Swapping residues at an antibody interface on a small sulfur carrier protein

The target is the sulfur carrier subunit of molybdopterin synthase from Paracoccaceae, a small protein that supplies sulfur for building the molybdenum cofactor. The sequence used here may be one domain of it. The binder is an antibody Fv, with a heavy chain (HC) and a light chain (LC).

All structures and binding outcomes below were computed from predicted interfaces; nothing has been measured in the lab.

Target sequence: MVEINLWSGLRRLAGDQVVIPVTGSTVRAILDALVAAHPALAPVIKAGVSVSVNGEIVTDLNAPVAETDEVYLIQRIKGG

Starting binder sequence: VH: EVQLVESGGGLVQPGGSLRLSCAASGFTLSSVDNSWVRQAPGKGLEWVATISQDGKSTYYLDSVKGRFTISRDSSKNTLYLQMNSLRAEDTAVYYCAPEDYNAFMYWGQGTLVTVSS VL: DIQMTQSPSSLSASVGDRVTITCKASQNIRRSVAWYQQKPGKAPKTLIYLATLLQTGVPSRFSGSGSGTDFTLTISSLQPEDFATYFCLQDYKDPFTFGQGTKVEIK

Modelled complex:
Amino acid sequence: MVEINLWSGLRRLAGDQVVIPVTGSTVRAILDALVAAHPALAPVIKAGVSVSVNGEIVTDLNAPVAETDEVYLIQRIKGG
Amino acid sequence: EVQLVESGGGLVQPGGSLRLSCAASGFTLSSVDNSWVRQAPGKGLEWVATISQDGKSTYYLDSVKGRFTISRDSSKNTLYLQMNSLRAEDTAVYYCAPEDYNAFMYWGQGTLVTVSS
Amino acid sequence: DIQMTQSPSSLSASVGDRVTITCKASQNIRRSVAWYQQKPGKAPKTLIYLATLLQTGVPSRFSGSGSGTDFTLTISSLQPEDFATYFCLQDYKDPFTFGQGTKVEIK
């Protein structure tokens, strides 16, 4: 399973879980699996998040993700 | 552009109260968690309090718990810190710091609170 | 609570020098470290987040490294505007805690 590391705001919505394991092989698939497992996160994730894979920001939702990858979600404040 | 304007600081005696405000523009405060961070004159930074984006949870530094209350008015896009039973060690510049990019990416210019007799 | 031990507390350097500042966390905090620059009378400015990611608008001479417990901020060629105090922050869990700061001064 891919370990998704949450930022503090998502942790607080997810019962203080730091990491959530999900099944998926693309950025899109792991985000969809995260929302399915934790519906409370859906509004934040649907509003838009950035993803860091192995220390690099990944913008392509079809980018591959391996189970050994370090995956971090990054919240973006949307300007006005 | 994102702007954060803190206000409500001033001189107060020990045991007194103040209410700090942080007016945000360029984004919606309820889209992120919001925090207050303080810095005593000539000292380092200290996290004080956080309110969750959905407003259901609040978190406090142990030394302020029970004395300070963080809150938010979404209709005014404004974050508040109610500070009661103020002590000399609460003297600091207080910054409004919404959480972005897994950290405090935006900071206001701060408002000074001085607690002295 | 997670302690962030920052070193050195101050250093003197010349323009052009390579400067290294470290933070050590009292427990594994993965990549949950940010670095801030603060000039006197100003609010902190974010340099680095998630240990290694450069904030938009920050010069490429700044870099961050580390994961787990040991983290480093590096300035590859110090410029006159880089004389400031630098702080690390852990945002792994509440309460968030800062290192005590490193003042970088002109030699």

Residues are numbered sequentially along each chain, not by an antibody scheme. In the starting model, HC sits mostly over the target's C-terminal stretch, from I74 to G80. LC covers N5, R11, V18, E70 and Y72. The site mixes positive charge (R11, R12, R76, K78) with greasy or aromatic surface (L6, W7, V18, Y72, I77) and one notable acid, E70. Each variant below was built on the best design so far, called the parent sequence.

1. The first swap was LC S32Y, in CDR-L1. The small S32 hydrogen-bonded to the target's R11 and did little else. The S32Y variant was predicted to show stronger binding than the parent sequence, so it became the new parent. In the model, Y32 lay against L6, R11, V18 and Y72, and its side chain hydrogen-bonded to the backbone of L6. The likely reason is size: a broad aromatic ring covers surface that serine cannot reach.

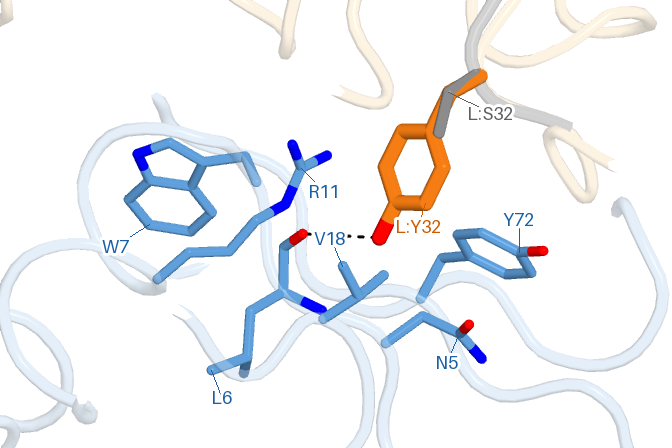
LC S32Y beside target residues L6, R11, V18 and Y72, with the old side chain in gray, the new one in orange and the target in blue. Only one of the repeated predictions is pictured each time, with dashes for its possible hydrogen bonds; the text goes by what most predictions agree on, which may be fewer bonds.

2. Next came a pair, HC Y106V/LC Y32L. HC Y106, in CDR-H3, rested on I77, while LC Y32 made the contacts just described. Relative to the parent sequence, the double variant was predicted to bind worse, and it was dropped. V106 hardly met I77, and L32 kept only Y72. Both swaps replaced an aromatic ring with a smaller side chain that cannot hydrogen-bond, which may explain the loss, but the pair doesn't show which mattered more.

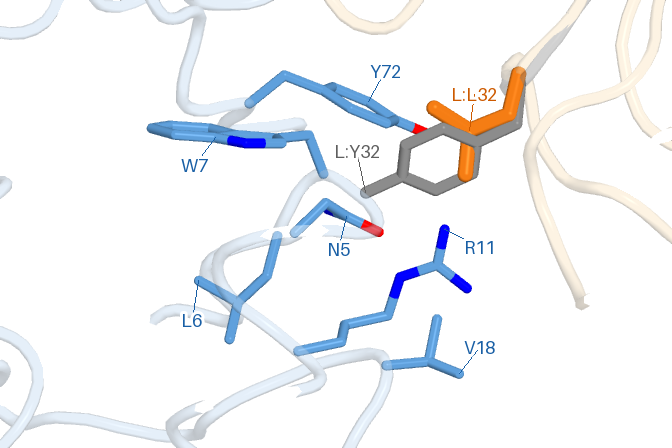
LC Y32L in the double variant, near target residues L6, R11, V18 and Y72.

3. HC D100W/HC Y101H changed two neighbors in CDR-H3. D100 touched I77 and hydrogen-bonded to its backbone; Y101 covered I74 and paired backbone to backbone with Q75. Regarding the target, this variant was predicted to be as good a binder as the parent sequence, which stayed in place. W100 still covered I77, and H101 kept I74 and a hydrogen bond to Q75. Retained contacts may have offset the lost ones.

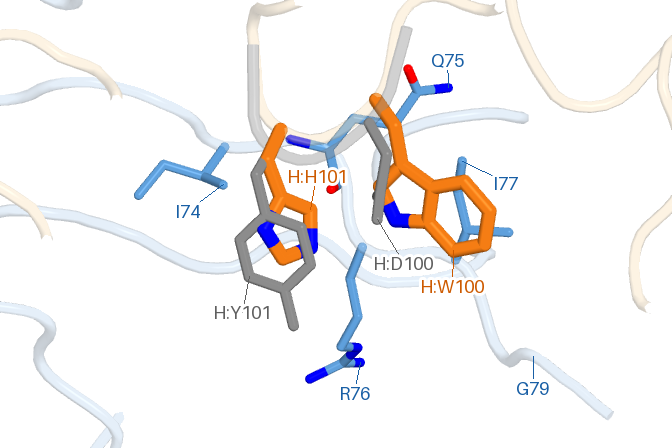
HC D100W and HC Y101H near target residues I74, Q75, R76 and I77.

4. HC D100E/LC K93G paired a longer acid in CDR-H3 with the removal of a side chain in CDR-L3. D100 had the I77 contacts above, and K93 only grazed R11. Assessed computationally, the binder was expected to perform like the parent sequence, and no change was kept. E100 held I77 and added a salt bridge to R76, as an acid near an arginine might. Contacts lost elsewhere, including HC D33's salt bridge to R12, may have balanced that gain.

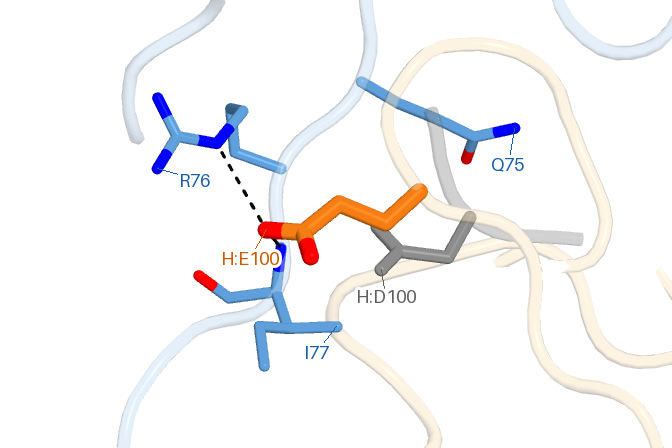
HC D100E near target residues Q75, R76 and I77.

5. LC R31Y came next, in CDR-L1. R31 formed a salt bridge with the target's E70, lay against Y72 and hydrogen-bonded to Y72 through its own backbone. The R31Y variant was predicted to show far weaker binding than the parent sequence, and it was discarded. Y31 still touched E70 and Y72 and kept the backbone bond. What went missing was the positive charge facing E70, the likeliest cause of the drop.

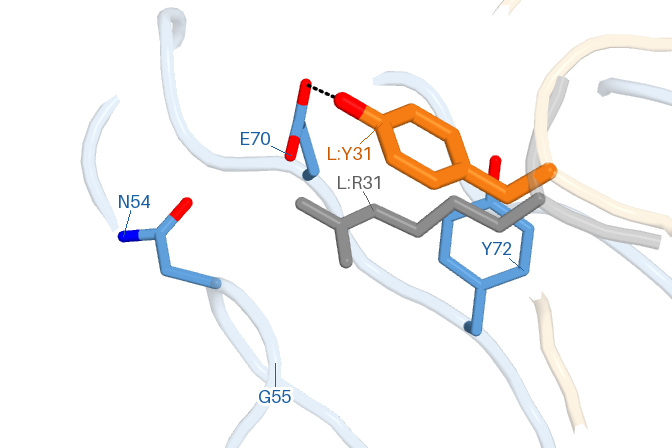
LC R31Y near target residues E70 and Y72.

6. LC D94E lengthened an acid in CDR-L3 by one carbon. D94 formed a salt bridge with the target's R12. Relative to the parent sequence, D94E was predicted to bind better, and it was carried forward. The contacts don't explain why: E94 lost the salt bridge and only brushed S8. Elsewhere, LC Y32 moved onto W7 and LC R31 gained contact with E70, though other contacts disappeared.

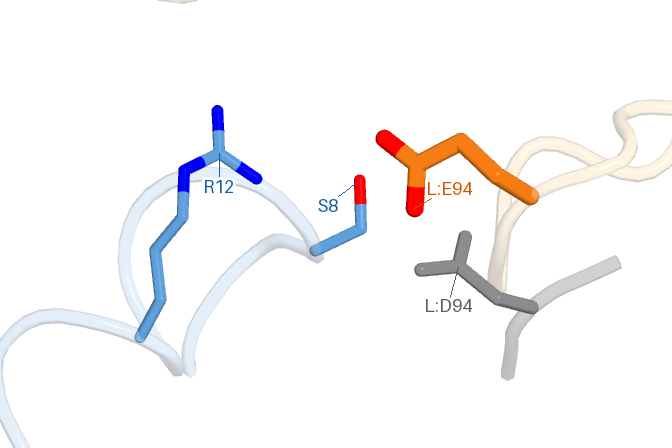
LC D94E near target residues S8 and R12.

7. LC Y92F removed a single hydroxyl in CDR-L3. Y92 lay against R11 and V18, with its backbone hydrogen-bonded to R11. Regarding the target, the Y92F variant was predicted to be as good a binder as the parent sequence, which was retained. F92 made the same contacts, so the hydroxyl probably contributed little; the ring and the backbone bond were both still there.

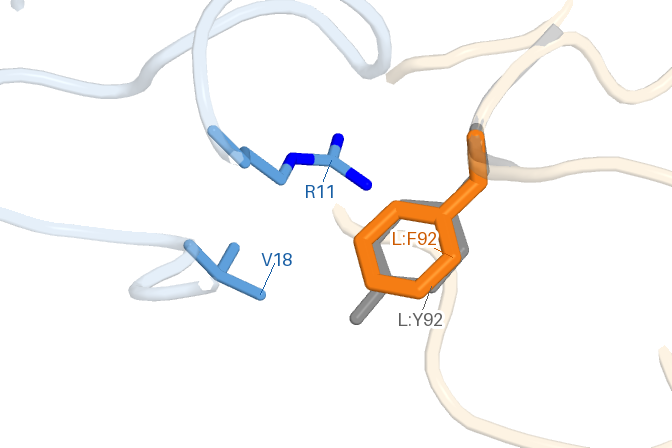
LC Y92F near target residues R11 and V18.

8. HC S31T added a methyl group in CDR-H1. S31 touched K78 and hydrogen-bonded to its backbone. Judged by the model, the S31T binder was expected to perform like the parent sequence, which was left unchanged. T31 lost the K78 contacts and only skimmed Q75. That bond was probably worth little to the predicted binding.

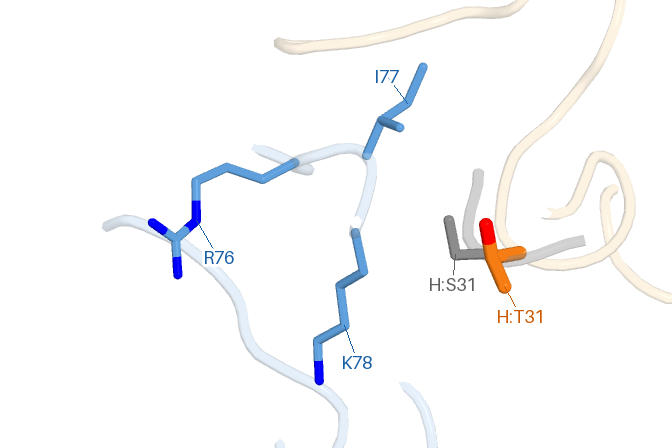
HC S31T near target residues R76, I77 and K78.

9. HC Y59L replaced an aromatic residue in CDR-H2. By this point, Y59 made only slight contact with R12. The Y59L variant was predicted to show binding on par with the parent sequence, and the parent stood. L59 made equally slight contact. A residue that hardly meets the target probably has little to lose.

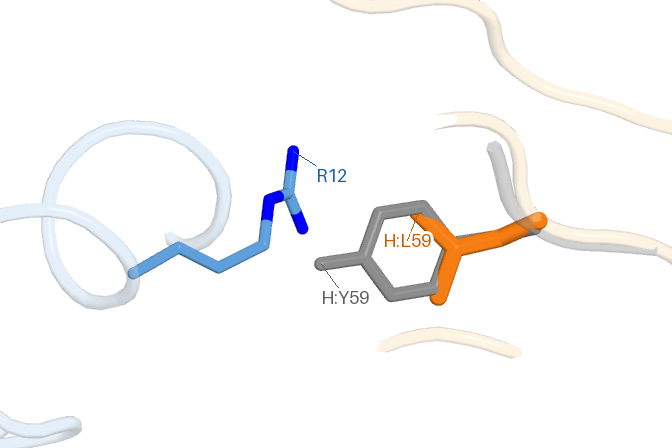
HC Y59L near target residue R12.

10. LC L53M exchanged one nonpolar side chain for another in CDR-L2. L53 rested on I57. Relative to the parent sequence, L53M was predicted to bind about the same, so it was not adopted. M53 reached G55 and E56 as well as I57, yet the extra contact brought no predicted gain, perhaps because the swap barely changed the chemistry.

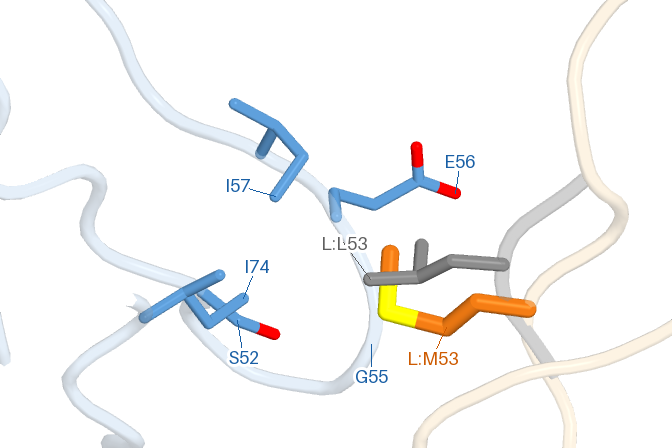
LC L53M near target residues G55, E56 and I57.

11. LC Y92I returned to CDR-L3 position 92, where Y92 still covered R11 and V18 and held R11 through its backbone. Regarding the target, the Y92I variant was predicted to be a worse binder than the parent sequence, and it was set aside. I92 kept the backbone bond but lost the packing on both residues. Since phenylalanine had been tolerated here, the missing piece is probably the flat aromatic ring.

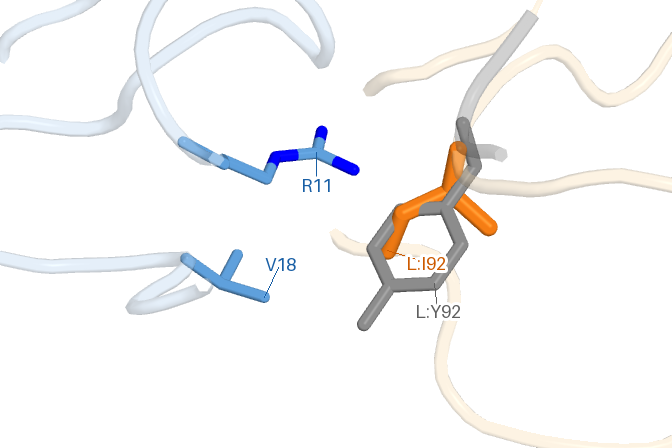
LC Y92I near target residues R11 and V18.

12. LC R31K/LC Y92F joined two light-chain swaps. R31 had its salt bridge to E70 and its contacts with Y72; Y92 sat on R11 and V18. The binder was predicted to outperform the parent sequence, and it became the new parent. K31 reproduced every R31 contact, and F92 kept V18 and the backbone bond to R11. Y92F alone had made no predicted difference, so R31K, or the combination, is the likelier source. The contacts don't show why lysine would beat arginine.

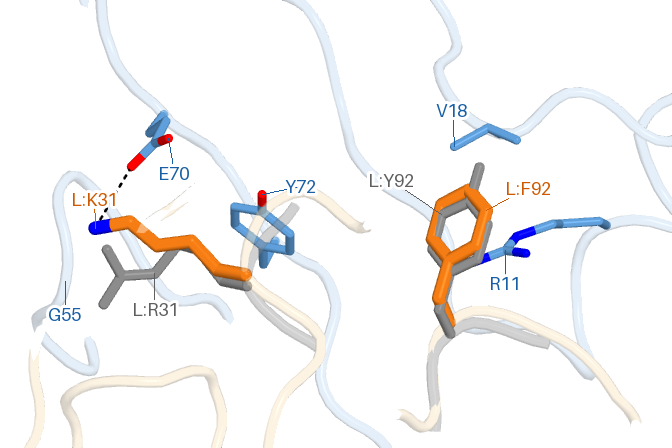
LC R31K and LC Y92F near target residues R11, V18, E70 and Y72.

13. HC E99L removed a charge from CDR-H3. E99 hydrogen-bonded to Q75. The E99L variant was predicted to show binding on par with the parent sequence, which went unchanged. L99 only grazed Q75 and I77. The lost hydrogen bond was probably a minor contributor.

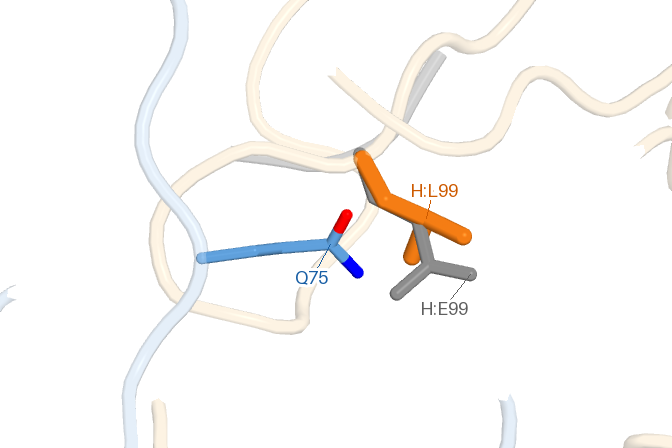
HC E99L near target residue Q75.

14. LC Y32S/LC F92Y reversed two earlier swaps. Y32 lay on W7 and Y72 and hydrogen-bonded to the backbone of L6; F92 rested on V18. Relative to the parent sequence, the double variant was predicted to bind far worse, and it was rejected. S32 had no steady contact with the target, while Y92 matched F92. Tyrosine and phenylalanine had already looked interchangeable at 92, so losing the Y32 ring is the likelier cause.

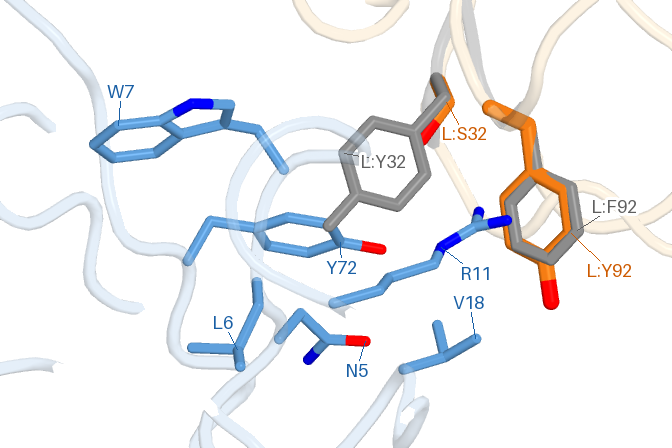
LC Y32S and LC F92Y near target residues L6, W7, R11, V18 and Y72.

15. LC R30M put a nonpolar side chain into CDR-L1. R30 hydrogen-bonded to N5. Regarding the target, the R30M variant was predicted to be a worse binder than the parent sequence, which was kept. M30 turned to V18 instead. Greasy contact there probably did not repay the lost polar bond.

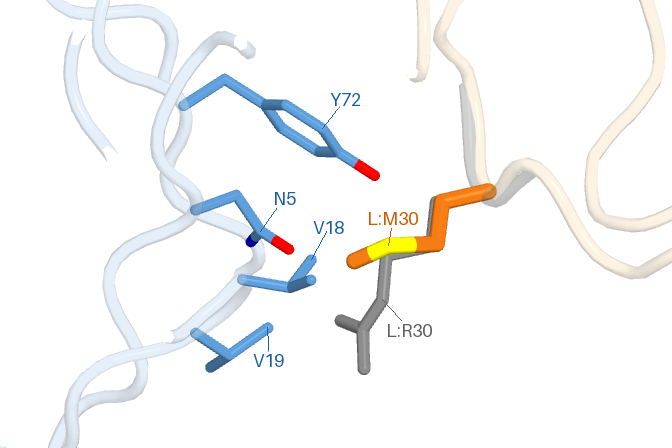
LC R30M near target residues N5 and V18.

16. HC F27N/LC K93V combined a polar swap in CDR-H1 with a nonpolar one in CDR-L3. F27 rested on I77; K93 merely brushed S8 and R11. By prediction, the binder performs like the parent sequence, and neither swap was retained. N27 still touched I77, and V93 sat much as K93 had. The surviving contact may be why an aromatic ring was not required at 27.

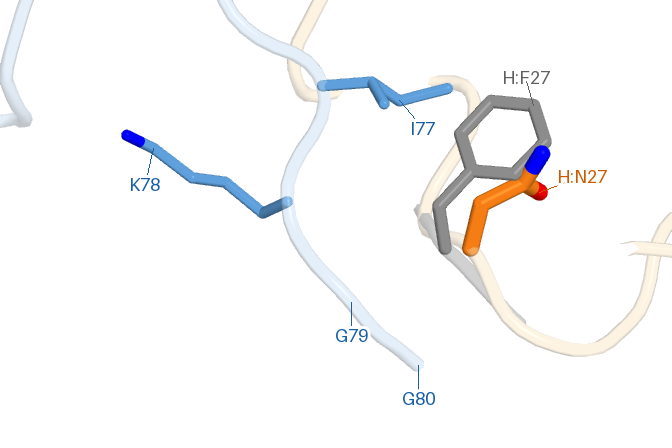
HC F27N near target residues I77, K78 and G79.

17. HC N102G stripped a side chain from CDR-H3. N102 hydrogen-bonded to the backbones of L73 and Q75 and lay against I74. The N102G variant was predicted to show weaker binding than the parent sequence, and it went no further. G102 barely met I74 and Q75. Glycine has no side chain with which to make those bonds, the simplest explanation for the loss.

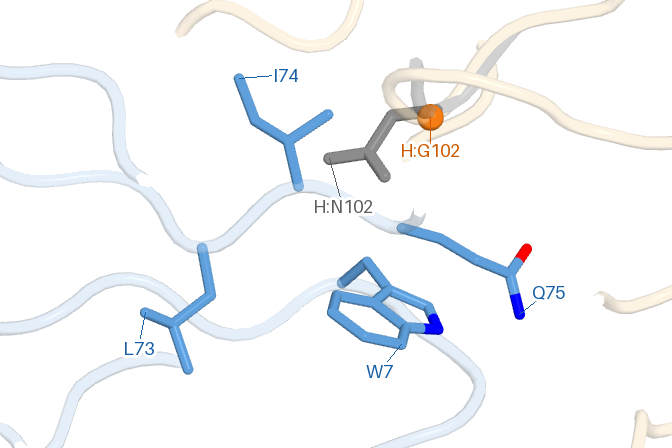
HC N102G near target residues L73, I74 and Q75.

18. HC F27W/LC F96I enlarged one ring and removed another. F27 touched I77, and F96, in CDR-L3, covered S8. Relative to the parent sequence, the double variant was predicted to bind far worse, so the parent held. W27 stayed on I77, but I96 lost steady contact with the target. That points toward F96I, though the two swaps were never separated.

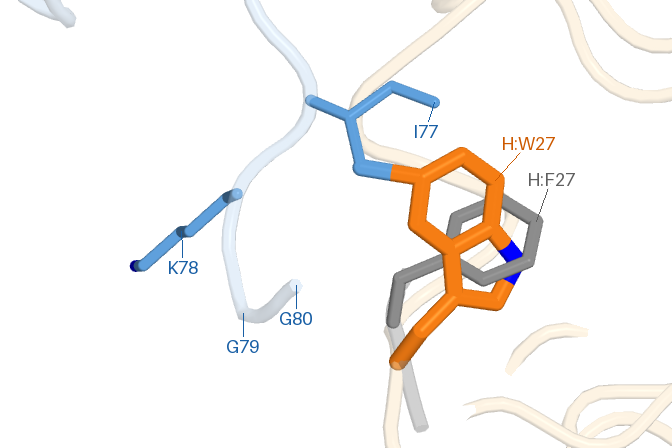
HC F27W near target residues I77, K78 and G79.

The best design overall is therefore the parent from variant 12. It differs from the start by four light-chain swaps, R31K, S32Y, Y92F and D94E, and is predicted to bind far better.

Final binder sequence: VH: EVQLVESGGGLVQPGGSLRLSCAASGFTLSSVDNSWVRQAPGKGLEWVATISQDGKSTYYLDSVKGRFTISRDSSKNTLYLQMNSLRAEDTAVYYCAPEDYNAFMYWGQGTLVTVSS VL: DIQMTQSPSSLSASVGDRVTITCKASQNIRKYVAWYQQKPGKAPKTLIYLATLLQTGVPSRFSGSGSGTDFTLTISSLQPEDFATYFCLQDFKEPFTFGQGTKVEIK

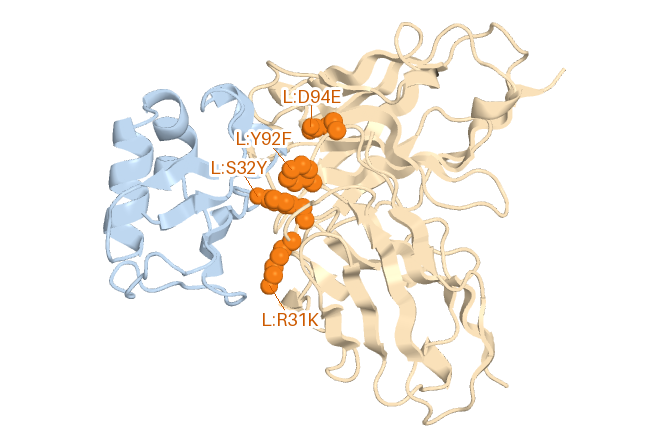
The whole final complex, with the target in pale blue, the binder in pale orange and the side chains that differ from the start as orange spheres.

What does this target want from a binder? The predictions favor a light chain that presents a positive charge at 31 to meet E70, with lysine or arginine suitable and tyrosine poor. At 32 they favor tyrosine, which covers the W7 and Y72 surface and bonds to the backbone of L6; serine and leucine were predicted to do worse, though each reversal came with a second swap. Position 30 favors arginine over methionine, and 92 wants an aromatic ring, with or without a hydroxyl. Glutamate was predicted to beat aspartate at 94, for reasons the contacts leave open.

On the heavy chain, N102 appears to matter for its side-chain bonds to the target's backbone, so glycine is best avoided there. Positions 31, 59 and 99 tolerated the swaps tried, as did LC 53. HC 100 also accepted changes, though always alongside another swap. HC Y106 and LC F96 are best left alone: replacing either coincided with a predicted loss, but neither was tested by itself.